# Substitutions in a minibinder against bacterial acylphosphatase

Target, bacterial acylphosphatase: MARRTRNRSEIIARRFVSRQQPTRTQPFVERWRWIIQGQVQGVGFRASCSRRALDMGLKGWVRNLQDGSVEVQAEGPPIALAELRAWCEKGPLGAQVKRVKPCQMPVRGDDWFEVRY

Starting binder: SEHLKSIALLLEIIANFSILINYFEEKFKKSTSGDSREFYFNEAKKYKKRQKEAKAELEQVIKEYLESLQ

Backbone model:
């Protein structure tokens, strides 16, 4: 049985698109880590962030860090990621966000968005 | 043909990069936070670079296609 060699269009998809389905054009998928600094723990940040990420169809997690910051890792379409980041600049009522430090991460293929401890 | 499939795919990729570039440029224009402005600027720059690469690949595939017709 002859196997198909990888054709030019599959090579192009792998180069420019982060995920490929054989029968569909894939949207771009990225992953970001944001370290949220300020008065951001104890204000409902994790619960609100999780709800917004789920509403946007994003995967990943949110958790408190021991230095008082909050880590958000989110994975999905770039525009949805940018909108979640924009929300993180403000946070829930009661939060005072001083900085959102970005770091792009490799895609992991997470299936859901969760609060981690 | 495989060349024509590749051309169609590259045109779609280039169009999607245009959408992203426009989005991040508009967000940069409206942003007042230094951290946000840096993020939006870097995202727009990233997608501009990738679009330039995709356009170069498109030019190469078109050249190969035209040569294949001889």
């Amino acid at each position: 049985m002859a196997r198909r060699t990888r054709n030019r269009s599959e090579i192009i998809a792998r180069r420019f698109v982060s995920r490929q389905q054989p029968t569909r054009t894939q949207p771009f998928v990225e992953r970001w880590r944001w370290i949220i600094q300020g008065q951001v723990q104890g204000v409902g940040f994790r619960a609100s962030c999780s709800r917004r990420a789920l509403d946007m169809g994003l995967k990943g997690w949110v958790r408190n860090l021991q230095d008082g910051s909050v880590e958000v890792q989110a994975e999905g379409p770039p525009i949805a990621l940018a909108e979640l980041r924009a929300w993180c600049e403000k946070g829930p009522l009661g939060a005072q966000v001083k900085r959102v430090k970005p770091c792009q991460m490799p895609v992991r293929g997470d299936d859901w968005f969760e609060v981690r401890y | 043909s495989e060349h024509l499939k590749s051309i169609a795919l590259l045109l779609e990729i280039i169009a999607n990069f245009s959408i992203l570039i426009n989005y991040f440029e508009e967000k940069f224009k409206k942003s007042t936070s230094g951290d946000s402005r840096e993020f939006y600027f870097n995202e727009a720059k990233k997608y501009k670079k990738r679009q330039k690469e995709a356009k170069a690949e498109l030019e190469q595939v078109i050249k190969e296609y035209l040569e294949s017709l001889q």

All structures and binding outcomes described here were computed, and none came from an experiment.

## E2->P/E43->D/E57->D/E64->R

Predicted binding was weaker than for the starting design. The binder's shorter D57 lost the salt bridges to target R8 and R15, and R64 lost the one to R8. Binder P2 gave up hydrogen bonds to target R8 and S9, while D43 no longer reached target W32. Any of these losses could have contributed.

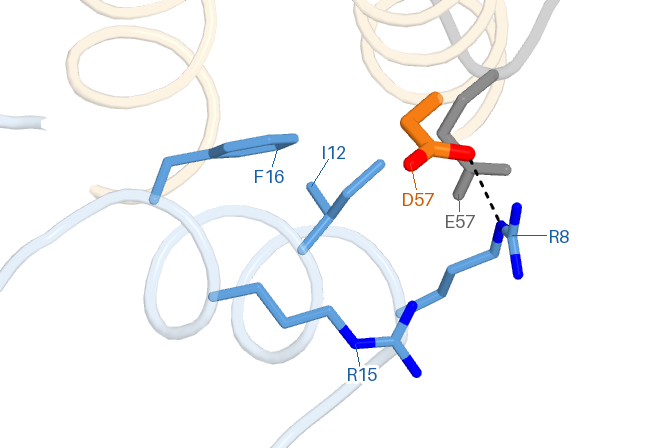
E57->D with target R8, I12, R15 and F16; close-ups show the old side chain in gray, the new one in orange and target residues in blue. Dashes in these pictures mark polar contacts in a single prediction; the discussion ignores those that don't recur across predictions.

## L9->Q/L20->A/Y23->E/Y47->W

The modelled interaction got much weaker, and the binder could not be placed reliably. Binder L9 had rested against target S9, I12 and A13, L20 against F28, P78 and I79, Y23 against I79 and A82, and Y47 against P78. Removing so much nonpolar surface from the first helix was a plausible cause, though no substitution could be singled out.

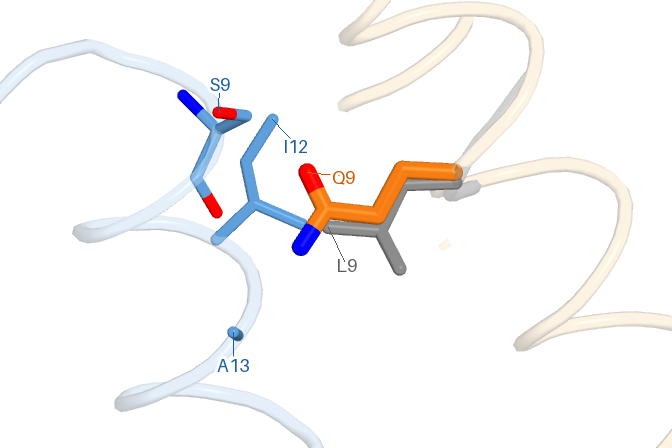
L9->Q, superposed on the earlier design's pose, with target S9, I12 and A13.

## R50->D

This substitution made predicted binding far weaker. Binder R50, in the second helix, had hydrogen-bonded to the backbone of target F16, which aspartate only grazed. The charge reversal may have mattered more than that bond, since it added an acid near the binder's own E53.

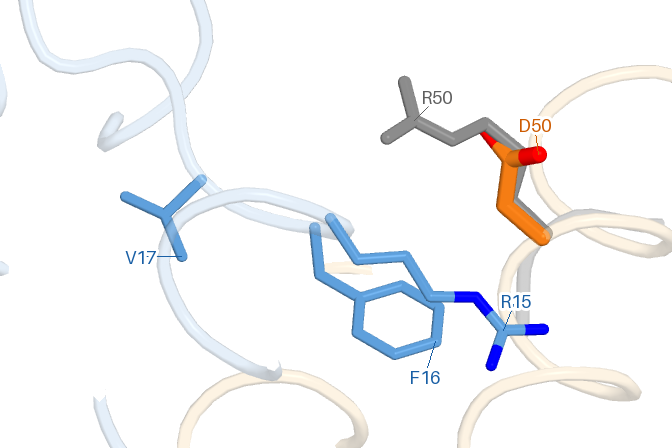
R50->D with target R15, F16 and V17.

## S6->Q

Predicted binding was essentially unchanged, and the starting design was retained. Binder Q6 traded serine's hydrogen bond to the target S9 backbone for contact with R8 and I12, while binder E2 lost its bonds to S9. Either the new contacts compensated or those bonds contributed little.

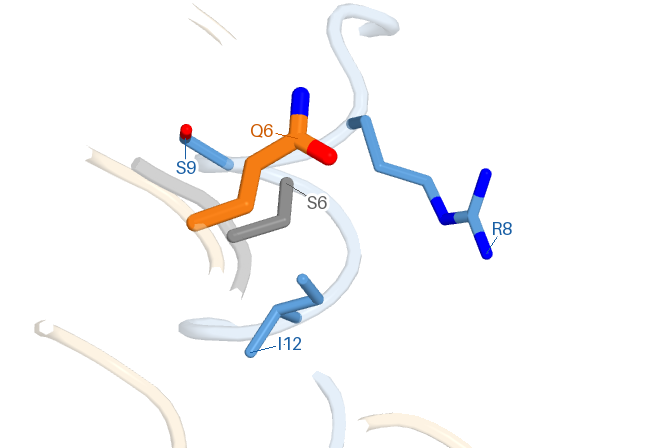
S6->Q with target R8, S9 and I12.

## F39->E

The modelled interaction became much weaker, leaving no dependable binding arrangement. The ring of binder F39 had lain against target W32, R85 and P102. Although glutamate can pair with arginine, this site appeared to need a broad nonpolar face.

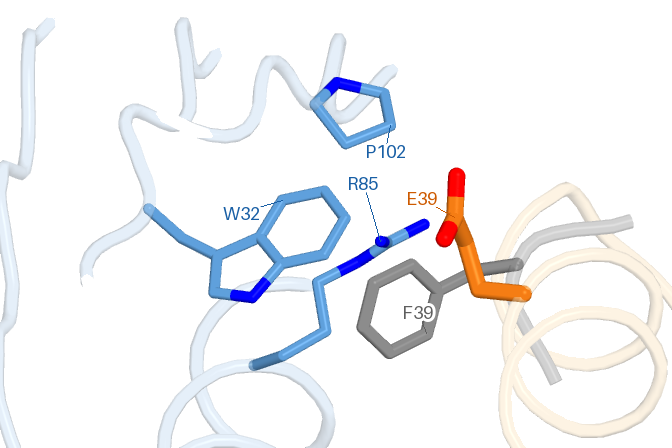
F39->E with target W32, R85 and P102.

## I13->T/Y23->F/R50->M/E57->F

Predicted binding was far weaker, and the binder shifted on the target. Binder T13 largely lost isoleucine's contact with target F16 and V17, F23 lacked the hydroxyl that had bonded to target E83, and M50 lay against target Q20. Binder F57 still met target I12 and F16 but could not form salt bridges with R8 and R15.

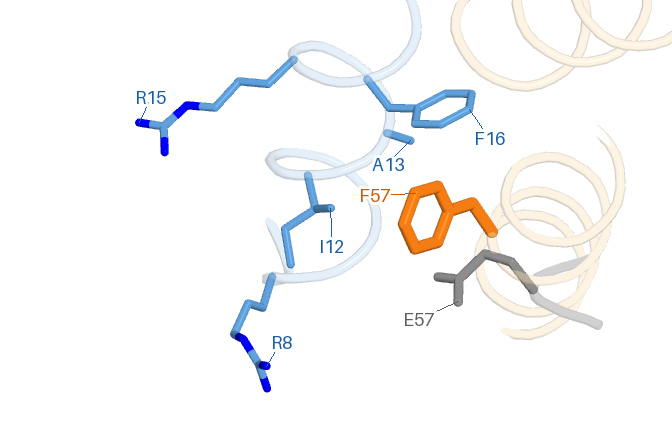
E57->F with target R8, I12, A13, R15 and F16.

## N16->Q/R50->K

Predicted binding was stronger, making this variant the best design so far. The longer binder Q16 kept contact with target F28 and also reached P27, while binder F39 gained contact with target A82. Binder K50 lost the bond to the target F16 backbone, as aspartate had, but preserved the positive charge. That bond thus seemed dispensable, although the gain could not be assigned to either substitution.

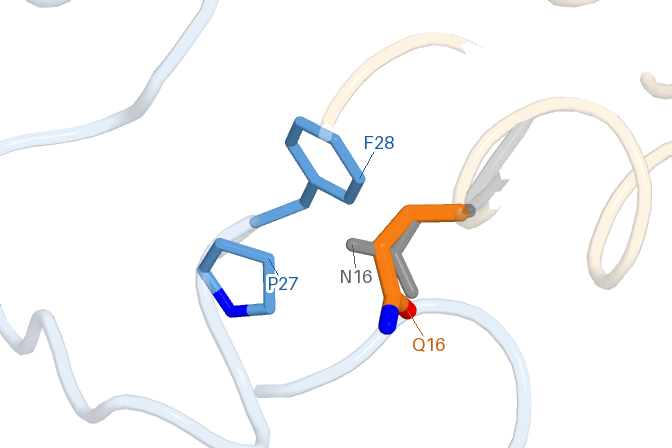
N16->Q with target P27 and F28.

## L9->F/E43->F

Compared with the best design so far, the modelled interaction got weaker. Binder F9 reached target V17 but left S9, and F43 lay against target E30, W32 and P78. Meanwhile, binder I13 lost target V17, and binder E2 and S6 lost bonds to the target S9 backbone. The added bulk may have disturbed the fit.

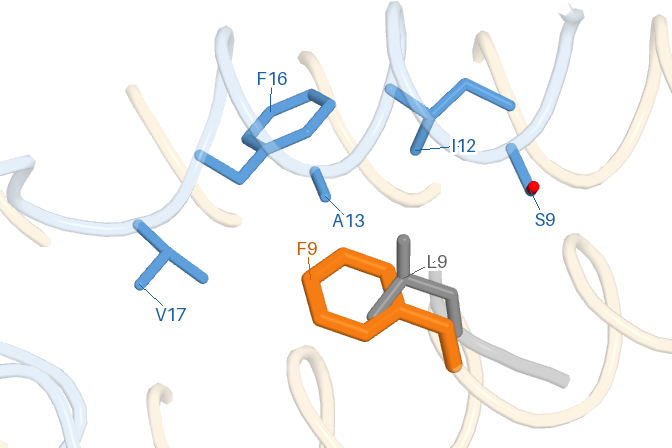
L9->F with target S9, I12, A13, F16 and V17.

## S6->D/Q16->L/Y47->Q/V61->I

Much weaker binding was predicted. Binder D6 hydrogen-bonded to target S9, which E2 released, and binder I61 gained contact with target R8. However, binder L16 lost target P27, and Q47 kept a hydrogen bond to target E30 but lost P78. These losses beside the two prolines may have outweighed the gains.

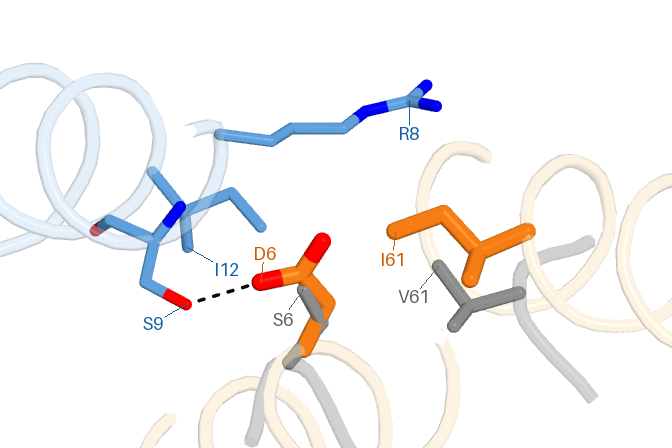
S6->D and V61->I with target R8, S9 and I12.

## F24->Y

Predicted binding became far weaker, with no trustworthy model of the complex. Binder F24, in the first helix, had sat against target A82. Tyrosine adds only a hydroxyl, suggesting that this spot lacked either room or a hydrogen-bonding partner for it.

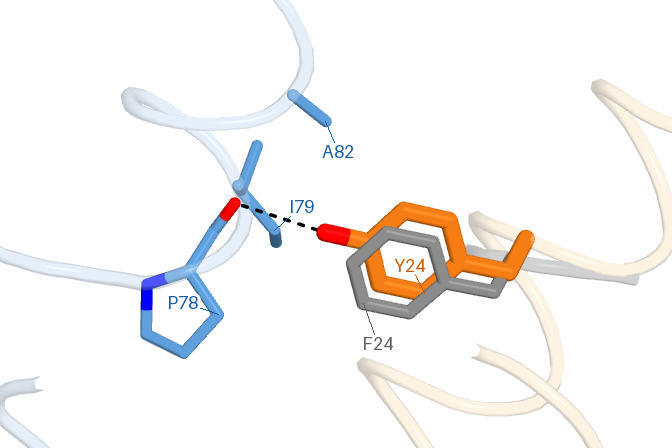
F24->Y with target P78, I79 and A82.

## I19->Y/S33->Y/E53->Y/E64->I

The modelled interaction was much weaker, and the binder's position was uncertain. Binder I19 and loop residue S33 had only skimmed the target, E53 had touched target F16, and E64 had formed a salt bridge with target R8. Isoleucine could not supply that charge, but the role of the tyrosines remained unclear.

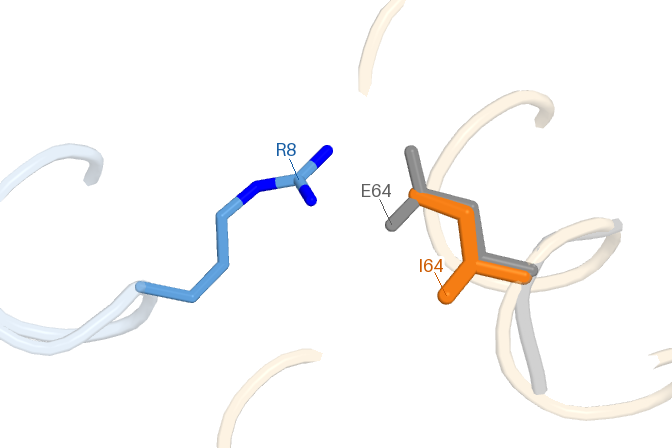
E64->I, superposed on the earlier design's pose, with target R8.

## E57->R

Predicted binding turned out far weaker. Binder R57 touched target I12 and F16, but the salt bridges to R8 and R15 were gone. A positive charge now stood where a negative one had complemented these arginines, so electrostatics was the likely explanation.

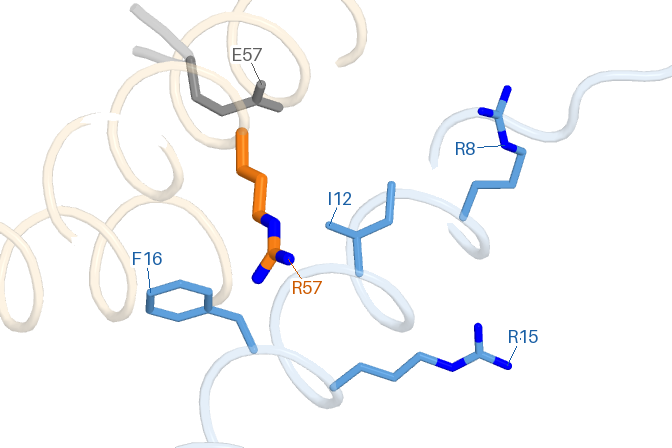
E57->R with target R8, I12, R15 and F16.

## L9->P/E12->H/F24->D/E43->F

This variant had a much weaker modelled interaction and no reliable placement. Proline at binder position 9 probably disrupted the helix facing target I12 and A13, while binder D24 replaced the ring beside target A82 with a charge. The effects of binder H12, near target R24, and F43, near target W32, could not be separated from these.

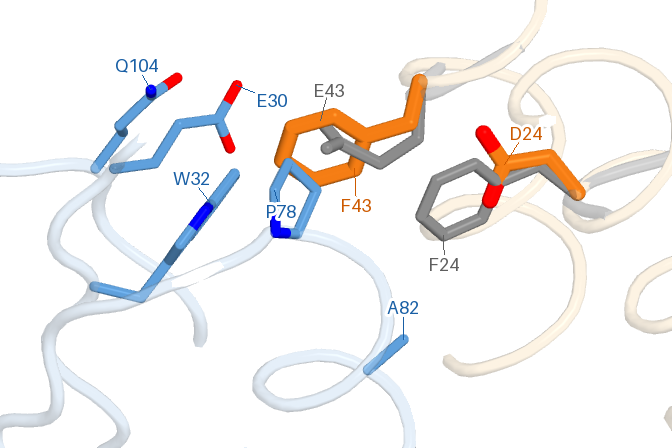
E43->F and F24->D, superposed on the earlier design's pose, with target E30, W32, P78, A82 and Q104.

## E43->Q

The modelled interaction got stronger, and this variant became the best design so far. Binder E43 had touched target W32 while holding its negative charge close to target E30. Glutamine, similar in shape but neutral, kept the W32 contact and presumably relieved the repulsion.

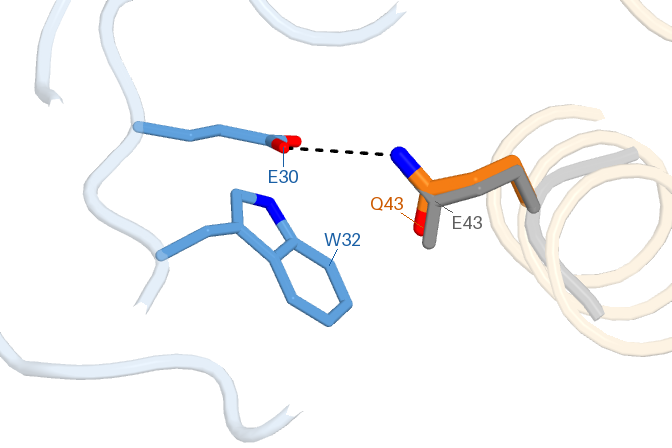
E43->Q with target E30 and W32.

## D35->L/S36->N/Q43->F/E64->D

Predicted binding was much weaker than for the best design so far. Binder L35 touched target E89 but lost hydrogen bonds to R85 and V100, and N36 bonded to target E89 but no longer to R85. Binder F43 retained target W32, and D64 still paired with target R8. The broken polar network around target R85 was a possible cause.

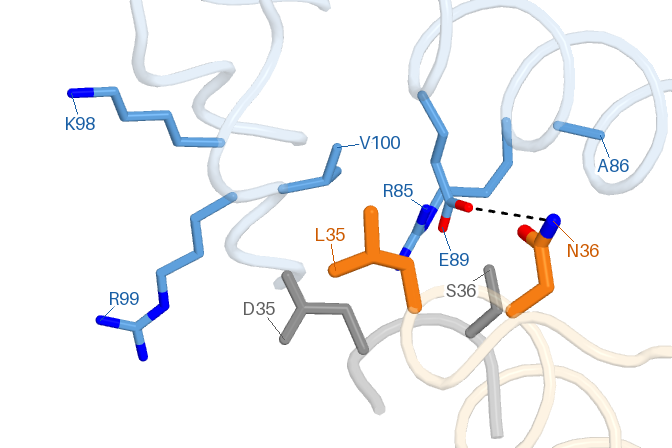
D35->L and S36->N with target R85, A86, E89, K98, R99 and V100.

## S18->N/F39->W/Y47->W/S68->A

Stronger binding was predicted, and all four substitutions entered the best design so far. Binder W39 covered target W32, A82 and R85 and regained P102. Binder W47 gave up tyrosine's hydrogen bond to target E30 but lay against F28, E30 and P78. Binder N18 and A68 made no lasting contact, so the larger rings were the likelier contributors, though neither was tried alone.

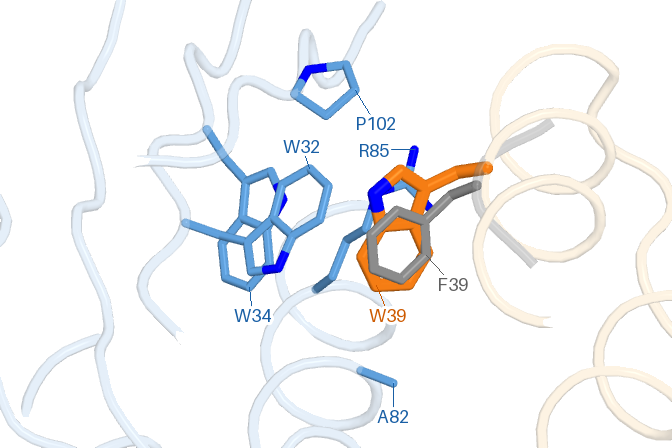
F39->W with target W32, W34, A82, R85 and P102.

## Y23->F/A54->I

The modelled interaction got far weaker, and neither substitution was kept. Binder F23 still met target I79 and A82 but lost the hydrogen bond to E83. Binder I54 touched target F16, as alanine had, and may have crowded it. The contacts did not reveal which change mattered more.

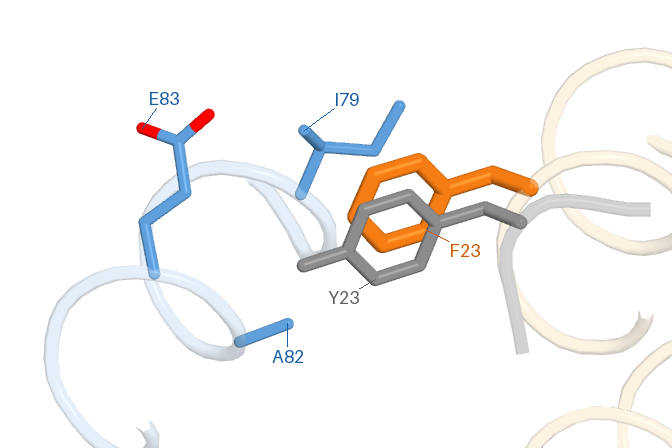
Y23->F with target I79, A82 and E83.

## The final design

The best design overall carried N16->Q/S18->N/F39->W/E43->Q/Y47->W/R50->K/S68->A. Its predicted binding was far stronger than at the start, and its interface was modelled with confidence.

Final binder: SEHLKSIALLLEIIAQFNILINYFEEKFKKSTSGDSREWYFNQAKKWKKKQKEAKAELEQVIKEYLEALQ

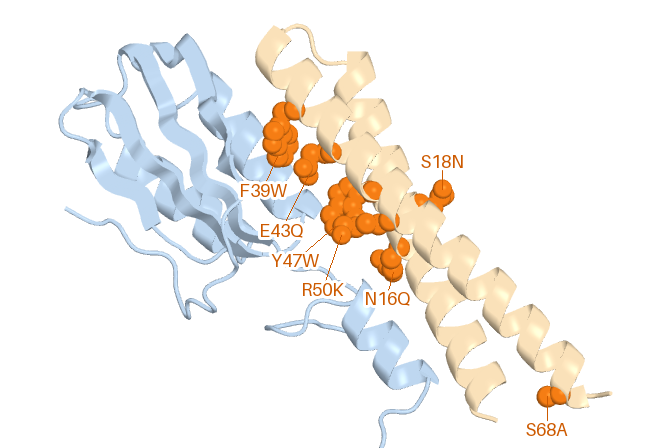
The final complex, with the target in pale blue, the binder in pale orange and side chains that differ from the start as orange spheres.

## What the target wanted from a binder

The predictions favored nonpolar coverage along the first helix: binder L9, L10, I13 and F17 against target I12, A13, F16 and V17, and binder L20 and F24 against target F28, P78, I79 and A82. In the second helix they favored large aromatics, with binder W39 against target W32 and P102, and W47 against target F28 and P78.

Around these contacts, they favored complementary polar groups: binder E57 facing target R8 and R15, neutral Q43 near target E30, and a positive side chain at binder position 50. Binder Q16 beside target P27, Y23 bonding to target E83, D35 and S36 near target R99 and R85, and E64 facing target R8 also belonged to the preferred design, though their support came only from combined substitutions.

The clearest things to avoid, according to the predictions, were an acid at binder position 39 or 50, arginine at 57 and tyrosine at 24. Every variant with phenylalanine at binder position 23 or 43 also had weaker predicted binding, but always alongside other changes.